# A minibinder against a methyltransferase type 11 domain-containing protein

The site on this methyltransferase type 11 domain-containing protein from Ruegeria posed a problem of mixed chemistry. Hydrophobic side chains lay among arginines and aspartates, so a binder had to cover nonpolar surface without burying unpaired charges. All structures and outcomes here were computed predictions, not laboratory measurements.

Target sequence: MDADKIYKSLHKGHVRQKESRSHSAQRIFELCDRFVESKSVIDVGCGVGFLLAEFENHNREIRGVEGDWLELSSLEFSDSALIRADLEKPFELDRRFDLCVSTEVAEHLEPDRAQSFVADLTRLSDFVLFSAAIEGQGGTGHKNEQWQDYWVNLFDAQGYDFYDAFRPNLWNDPMVMDWFRQNLLLFVKRGVEKKPGLSEFASSAEVARMIVPKYHDKIVRRTARQLRRLRREMS

Starting binder sequence: MMTKEEIIERIKEIAINGSDEEDDEMYDLLVELSDIYALENNKKYGVEKDNKVYSYDSIKELQKIYDEVKKEK

Predicted starting complex, target first:
Amino acid sequence: MDADKIYKSLHKGHVRQKESRSHSAQRIFELCDRFVESKSVIDVGCGVGFLLAEFENHNREIRGVEGDWLELSSLEFSDSALIRADLEKPFELDRRFDLCVSTEVAEHLEPDRAQSFVADLTRLSDFVLFSAAIEGQGGTGHKNEQWQDYWVNLFDAQGYDFYDAFRPNLWNDPMVMDWFRQNLLLFVKRGVEKKPGLSEFASSAEVARMIVPKYHDKIVRRTARQLRRLRREMS
Amino acid sequence: MMTKEEIIERIKEIAINGSDEEDDEMYDLLVELSDIYALENNKKYGVEKDNKVYSYDSIKELQKIYDEVKKEK
């Protein structure tokens, strides 16, 4: 592949990722607005805050939590809403929010932090929108990649039920990021009042594992290689 | 049209007694088997057939095939 084609491919990839991120935020906000009261929203591990920017654009009260590594000039939302915290350590705030979001963060934390991290999220809201990379998904700095039922079980231990309201509604949209389509889970504290229509999405750990074609294909290719190797060793 | 069971048995036959010339068929059968599970999931979740939903069931089946072939060694 010549250098001109490589350059065009890389540039097109960067443009597509920004569009996919913006589109994903729009679709996630719409589903949150449909299923969750979201007058106040906190995003734990917010990054540059593309999700929070969407909520802010809809006049919601927002807060973002992120580590000291994040440059203020990179924020996509009002920097007065940023709270600095080391997410490897338990933290507390003196309030709760209508919605707590933490997407693609937990896999970057040490495995022994997982239970206390989920506990931190549940102290912030009765409604937690969560995602983390699955086993073998890959990515920079992943320390704890787990199947979706691992997290469902951790939230269950905190008294939260899983509602699979996001993934089926996002699955057919190729502009939504793969990991959101695959990993995005809603957890709701038992006994709280829910908006009409949410209860029909009640789900469980037994059916939590959903995998997009991209990641499943890696498993099929690995299996084929392993079977060919076994035959060659037997002959 | 092969059944799930027939697909599994053909995969195993190629893996144990087949030749390199049959490896493309084996791969296609592994994909076909996985897609049977995906079709069931697409119906369950109401998603379009072109956007397949894979689950742990297909992963478990693939692992089971590998384990059974390895056992024949």
């Amino acid at each position: 592949m010549d250098a001109d084609k490589i350059y065009k491919s890389l540039h097109k990839g960067h443009v597509r990722q920004k569009e996919s991120r913006s589109h994903s935020a729009q679709r996630i906000f719409e589903l949150c607005d449909r299923f969750v009261e979201s007058k106040s929203v906190i995003d734990v591990g917010c990054g540059v805050g593309f999700l929070l920017a969407e909520f802010e654009n809809h006049n919601r009260e927002i807060r973002g939590v992120e580590g000291d590594w994040l440059e203020l000039s990179s924020l996509e939302f009002s920097d007065s809403a940023l709270i600095r915290a080391d997410l490897e350590k338990p933290f507390e705030l003196d309030r709760r929010f209508d919605l707590c979001v933490s997407t693609e963060v937990a896999e970057h934390l040490e495995p022994d932090r997982a239970q206390s991290f989920v506990a931190d999220l549940t102290r912030l809201s009765d409604f937690v929108l969560f995602s983390a990379a699955i086993e073998g998904q890959g990515g920079t700095g992943h320390k704890n990649e787990q199947w979706q039922d691992y997290w469902v079980n951790l939230f269950d231990a905190q008294g939260y039920d899983f509602y699979d309201a996001f993934r089926p509604n996002l699955w057919n949209d190729p502009m939504v990021m793969d990991w959101f389509r695959q990993n995005l889970l809603l957890f709701v504290k038992r006994g709280v009042e829910k908006k009409p229509g949410l209860s029909e999405f009640a789900s469980s750990a037994e059916v939590a594992r959903m995998i997009v074609p991209k990641y499943h294909d890696k498993i099929v290719r690995r299996t084929a290689r392993q079977l060919r190797r076994l035959r060659r060793e037997m002959s | 049209m092969m059944t799930k069971e027939e697909i599994i048995e053909r995969i195993k036959e190629i893996a144990i007694n087949g030749s390199d010339e049959e490896d493309d068929e084996m791969y296609d059968l592994l994909v076909e088997l996985s897609d049977i599970y995906a079709l069931e999931n697409n119906k369950k979740y109401g998603v379009e057939k072109d956007n397949k939903v894979y689950s742990y069931d297909s992963i478990k089946e693939l692992q089971k095939i590998y384990d059974e072939v390895k056992k024949e060694k």

The second and third helices of the 73-residue binder lay against the target's helical stretch from Pro213 to Met234, while the loop between them met target Trp171, Asn172, Met210 and Ile211. In each round, a script mutated the parent, the best design up to that point.

## The central loop and its flanking helices

Round 1 changed the binder by I11L/Y45I, and what followed was a predicted impairment of binding. Binder Tyr45 had rested against target Met210, whereas the shorter isoleucine found no lasting partner. Binder position 11 also lost a marginal contact with target Leu227. Reduced reach at position 45 was a plausible cause, and the parent stayed.

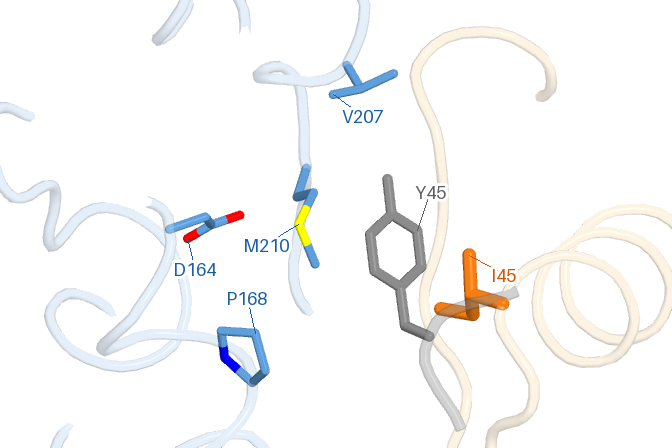
Y45I near target Asp164, Pro168, Val207 and Met210, with the old side chain gray, the new one orange and target residues blue. Here and below, any dashes link polar atoms that lie close in one sampled model; the description keeps to bonds found in a majority of the models.

The bottom line on V31Q/V47Y in round 2 was improved predicted binding. Binder position 47 exchanged target Trp171 for Pro168, whose ring can stack against aromatic side chains, while binder Gln31 only grazed target Asp217 and Val220. Neither mutation could be credited alone, and both entered the parent.

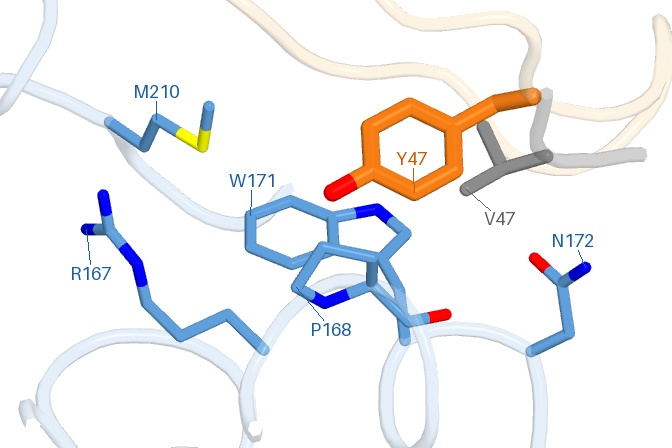
V47Y beside target Pro168, Trp171 and Asn172.

Round 3 flagged S19Y/Y56Q as making little difference to predicted affinity. Binder Gln56 still lay along target Arg209, but lacked the tyrosine's hydrogen bond to it and its contact with target Trp147. Binder position 19 remained at the fringe of target Arg231. The ring at position 56 seemed dispensable in this pairing, but the parent was kept.

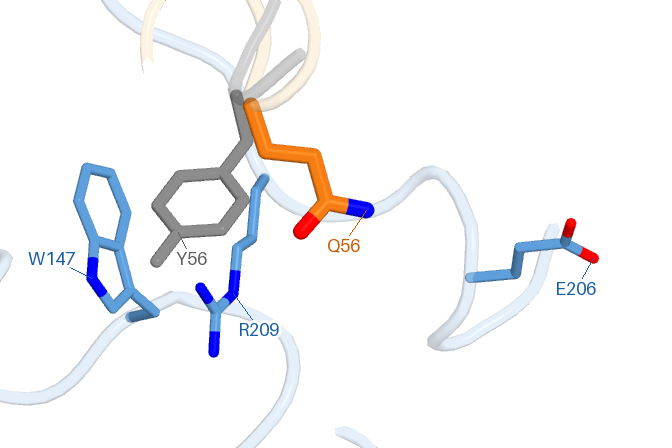
Y56Q with target Trp147, Glu206 and Arg209.

Round 4 introduced I65D/K70V, and a large predicted impairment followed. In the parent, binder Ile65 had skimmed target Leu227 and binder Lys70 had leaned on target Leu230. The mutant could not be placed reliably, so its contacts were unknown. Aspartate and valine both favor helices less than the residues they replaced and may have unsettled the third helix. Both were discarded.

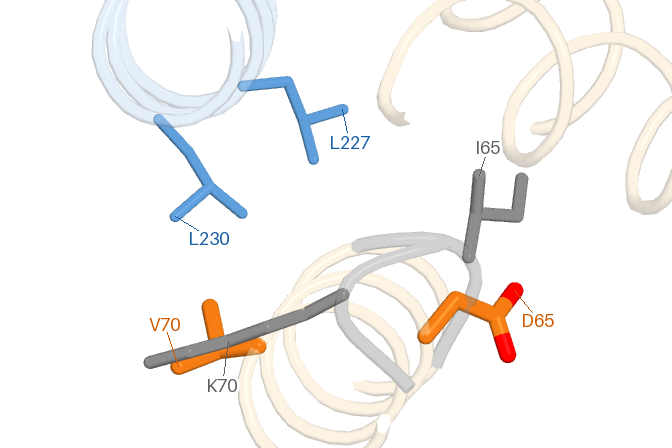
I65D/K70V near target Leu227 and Leu230.

For Y45W/Y47V in round 5, the result was better predicted binding. Binder Tyr45 had touched target Val207 and Met210, whereas the tryptophan spread across target Asp164, Arg167, Pro168, Trp171 and Met210. The restored binder Val47 returned to Trp171. The broad indole probably covered this patch more fully, with valine leaving it room at Pro168. The pair was carried forward alongside Gln31.

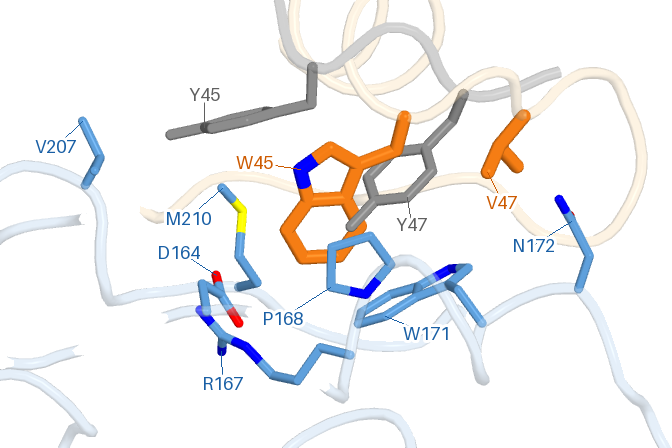
Y45W/Y47V among target Arg167, Pro168, Trp171 and Met210.

## The target helix and the segment leading into it

In round 6, Y27V/Y56L signaled a loss of predicted affinity. Binder Tyr27 had hydrogen-bonded to target Asp217 and Arg221 and covered Val220. Valine, short and without a hydroxyl, only brushed target Val220 and Ala224. Binder Leu56 held target Arg209 but lost Trp147. Since round 3 had tolerated losing Trp147, position 27 was the likelier cause. The parent stood.

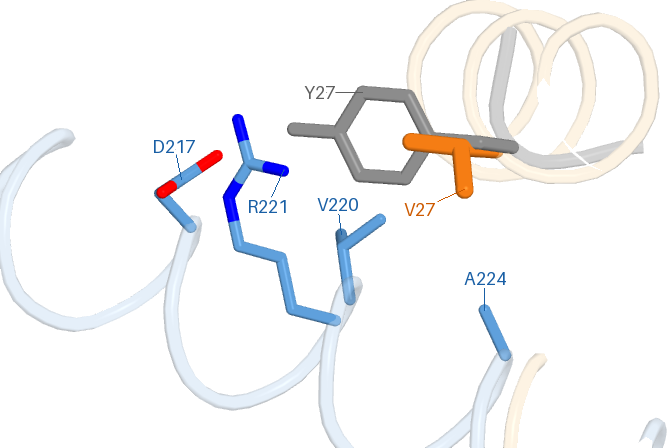
Y27V facing target Asp217, Val220, Arg221 and Ala224.

Round 7 altered the binder by G18P/Y54H, with severe impairment of modelled binding. Binder His54 preserved the tyrosine's backbone hydrogen bond to target Ile211 and its packing against Ile211, Pro213 and His216. Binder Pro18 lost the glycine's faint contact with target Arg231, and nearby binder Ala15 left target Leu227. Proline may have distorted the binder's first loop, although its effect was not isolated. Neither mutation was kept.

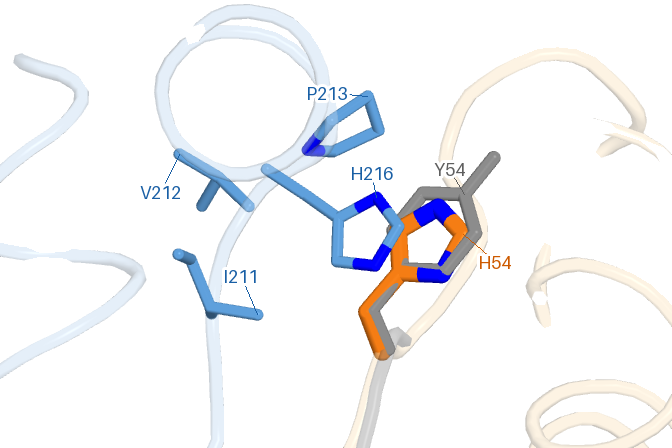
Y54H against target Ile211, Val212, Pro213 and His216.

The verdict on N41K/K70L in round 8 was much poorer predicted binding. Binder Leu70 met target Leu230 as the lysine had, but binder Lys41 gave up the asparagine's contact with target Met210. Binder Val47 and Tyr54 also lost packing against target Trp171 and Ile211, respectively. This suggested a disturbance around the central loop, and the pair was dropped.

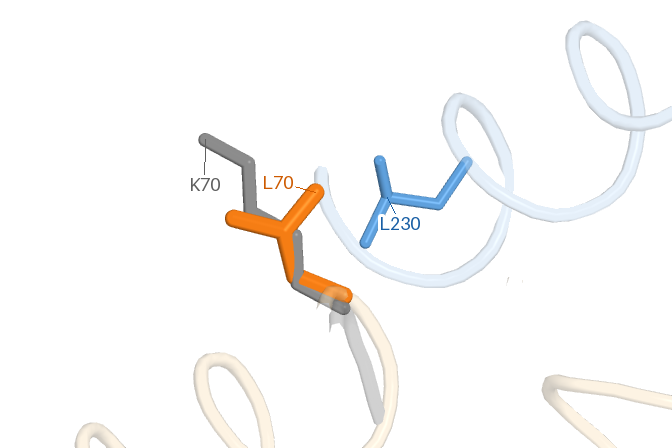
K70L next to target Leu230.

Round 9 flagged L30E/I59F for a large loss of predicted affinity. Binder Leu30 had sat against target Thr223, Ala224 and Leu227, and binder Ile59 against target Trp147, Ile211 and Ile219. No trustworthy arrangement emerged for the mutant. A charge on a largely nonpolar surface, crowding by the phenyl ring, or both could have been responsible. The parent remained.

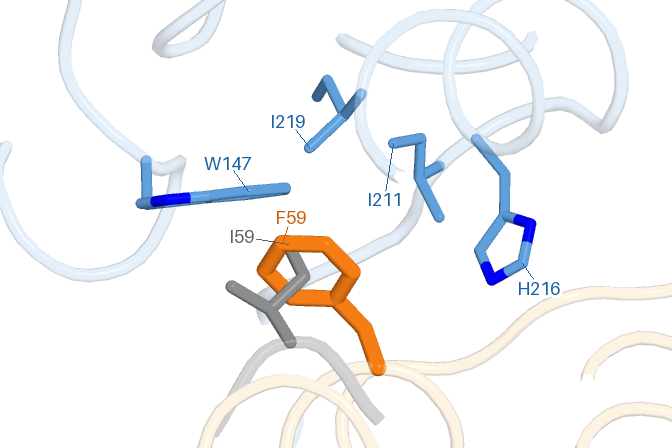
I59F among target Trp147, Ile211, His216 and Ile219.

Round 10 brought in N51E/Y54I, and predicted binding weakened. Binder Asn51 had hydrogen-bonded to target Trp171 and Arg181, which the glutamate only grazed. Binder Ile54 retained the tyrosine's partners, although binder Leu30 and Tyr66 slipped off target Leu227. The lost hydrogen bonds may have loosened the fit, and the mutations were set aside.

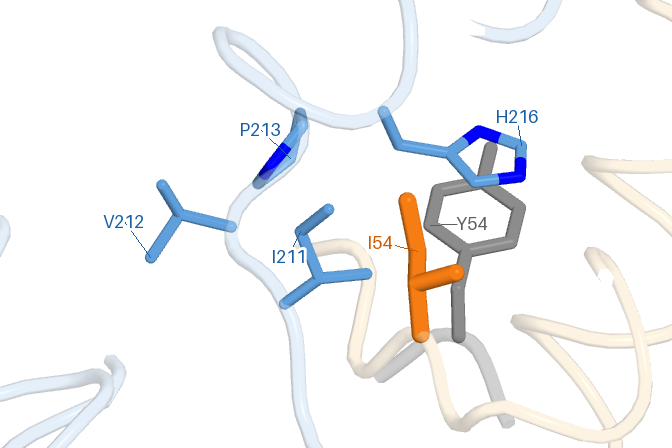
Y54I beside target Ile211, Val212, Pro213 and His216.

## The patches around target Arg231 and Trp171

The bottom line on I16Q/G18S in round 11 was poorer predicted binding. Both original binder residues had made only glancing contact with target Arg231, which Ser18 kept and Gln16 lost. Nearby, binder Asp20 lost its salt bridges to target Arg231 and Arg232, hinting at a shift in the first loop. The parent was retained.

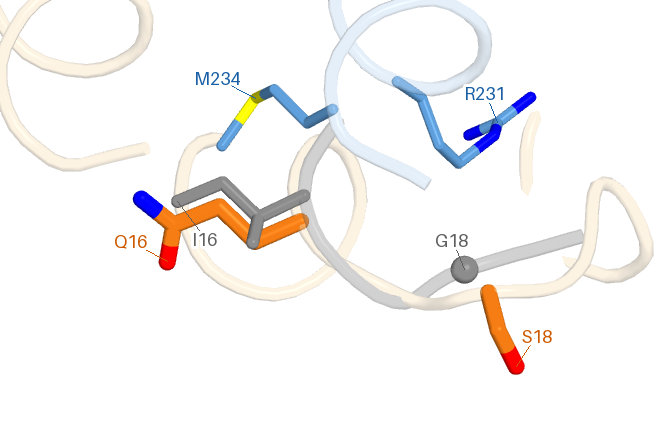
I16Q/G18S near target Arg231 and Met234.

In round 12, I16Y/N41W signaled a steep fall in predicted affinity. Binder Trp41 kept target Met210 and added Val207, while binder Tyr16 stayed peripheral. The backbone hydrogen bond to target Arg231 passed from binder Ile14 to Gly18, and binder Tyr54 and Tyr66 lost packing against target Ile211 and Leu227, respectively. The added bulk may have displaced the binder, and the pair was rejected.

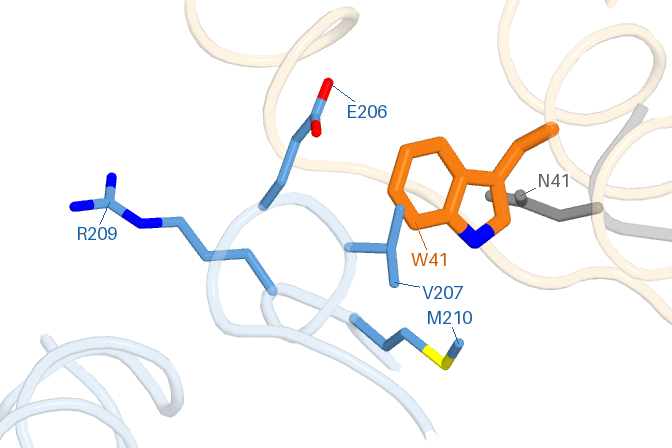
N41W with target Glu206, Val207, Arg209 and Met210.

Round 13 changed the binder by L30A/V47F, and modelled binding was greatly impaired. Binder Ala30 surrendered the leucine's hold on target Thr223, Ala224 and Leu227. Binder Phe47 moved onto target Pro168, while binder Trp45 withdrew from target Arg167, Pro168 and Trp171. A gap at position 30 and competition between the rings were both plausible causes. Neither mutation advanced.

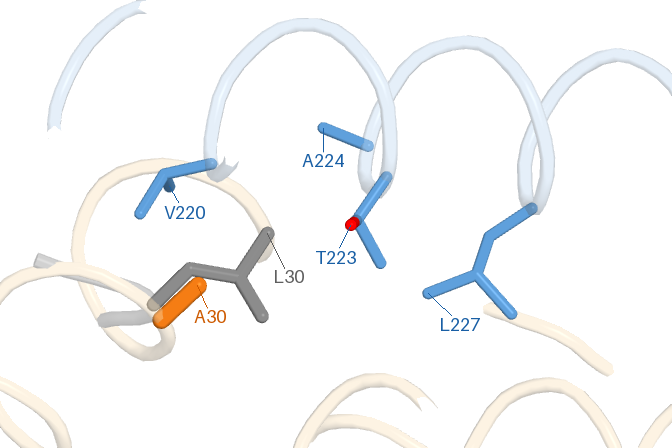
L30A opposite target Val220, Thr223, Ala224 and Leu227.

For D20E/E48D in round 14, the result was improved predicted binding. Binder Asp48 formed a backbone hydrogen bond to target Asn172, where the glutamate had lacked a regular partner. Binder Glu20, however, forfeited the aspartate's salt bridges to target Arg231 and Arg232, so the contacts did not fully explain the gain. This design became the parent.

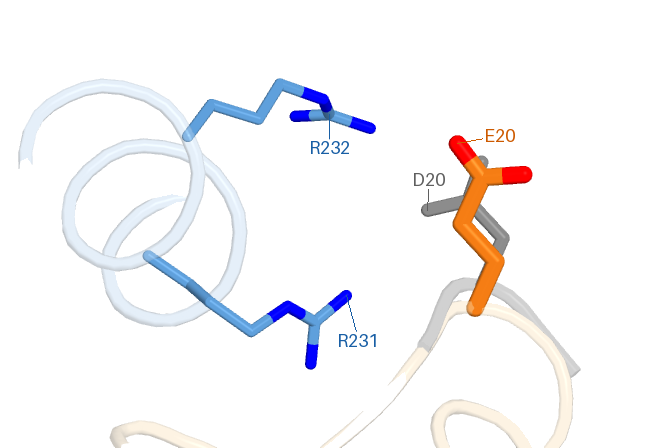
D20E beside target Arg231 and Arg232.

Round 15 flagged Y56D/E72M for a loss of predicted affinity. Binder Asp56 gained a salt bridge to target Arg209 but lost the backbone hydrogen bond to it, along with the tyrosine's contact with target Trp147. Binder Met72 scarcely reached target Met234. Given the earlier tolerance of glutamine, desolvating a charge at position 56 may have cost more than the bridge returned. The parent was unchanged.

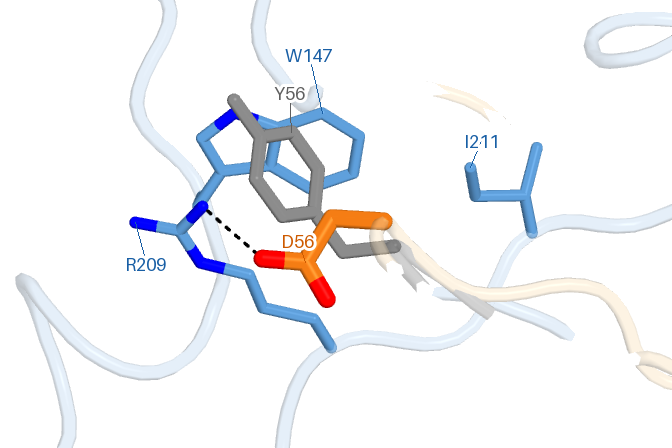
Y56D with target Trp147, Arg209 and Ile211.

Round 16 introduced W45Y/S55N, and a large predicted impairment followed. Binder Tyr45 hydrogen-bonded to target Asp164 and Asn172 but no longer covered Arg167 or Trp171. Binder position 55 remained marginal, while binder Lys52 and Tyr56 lost backbone hydrogen bonds to target Trp171 and Arg209, respectively. The new polar contacts apparently did not offset these losses, and the pair was discarded.

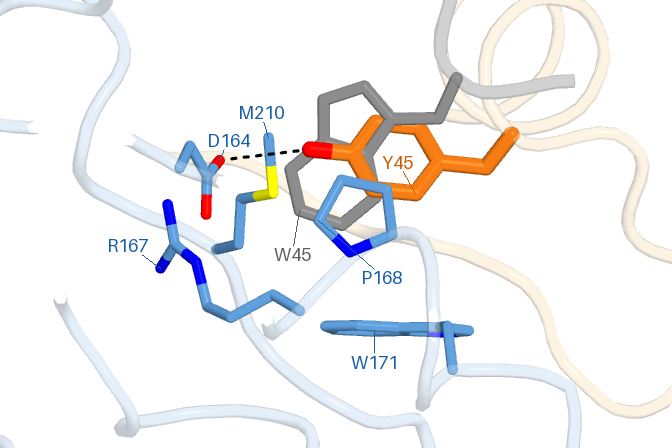
W45Y among target Asp164, Arg167, Pro168, Trp171 and Met210.

## The interface as a whole

The best design came from round 14. It carried D20E/V31Q/Y45W/E48D, had a confidently modelled interface and was predicted to bind far better than the starting binder.

Final binder sequence: MMTKEEIIERIKEIAINGSEEEDDEMYDLLQELSDIYALENNKKWGVDKDNKVYSYDSIKELQKIYDEVKKEK

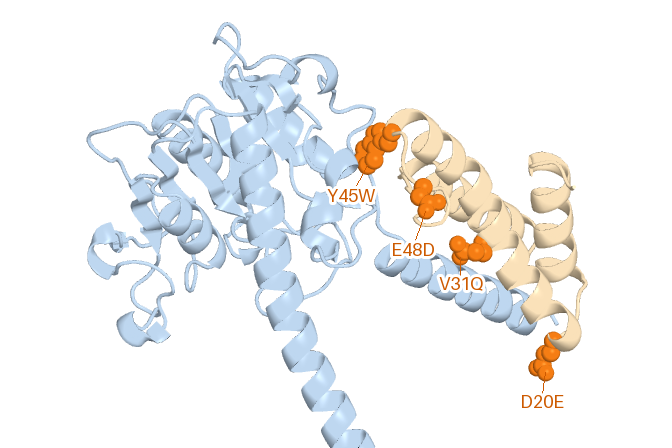
The final complex, with the target pale blue, the binder pale orange and side chains that differ from the start as orange spheres.

Because mutations came in pairs, preferences at single binder positions remained inferences. The predictions favored tryptophan at position 45 to cover target Arg167, Pro168, Trp171 and Met210, with a compact valine at 47. They also favored a central loop that offered backbone hydrogen bonds, from binder Asp48, Asn51 and Lys52 to target Trp171 and Asn172, and from binder Tyr54 to target Ile211.

Along the target helix, the favored binder kept tyrosine at 27 and aliphatic side chains at 30 and 59, while its Tyr66, Val69 and Lys70 covered target Leu230. An uncharged residue at 56, asparagine at 41 and glycine at 18 also appeared suitable. The changes to avoid were charge or truncation at 30, smaller side chains at 45, a ring at 47 alongside Trp45, and poor helix formers in the third helix. Despite the target's many arginines, the predictions favored close packing and backbone hydrogen bonds over additional salt bridges.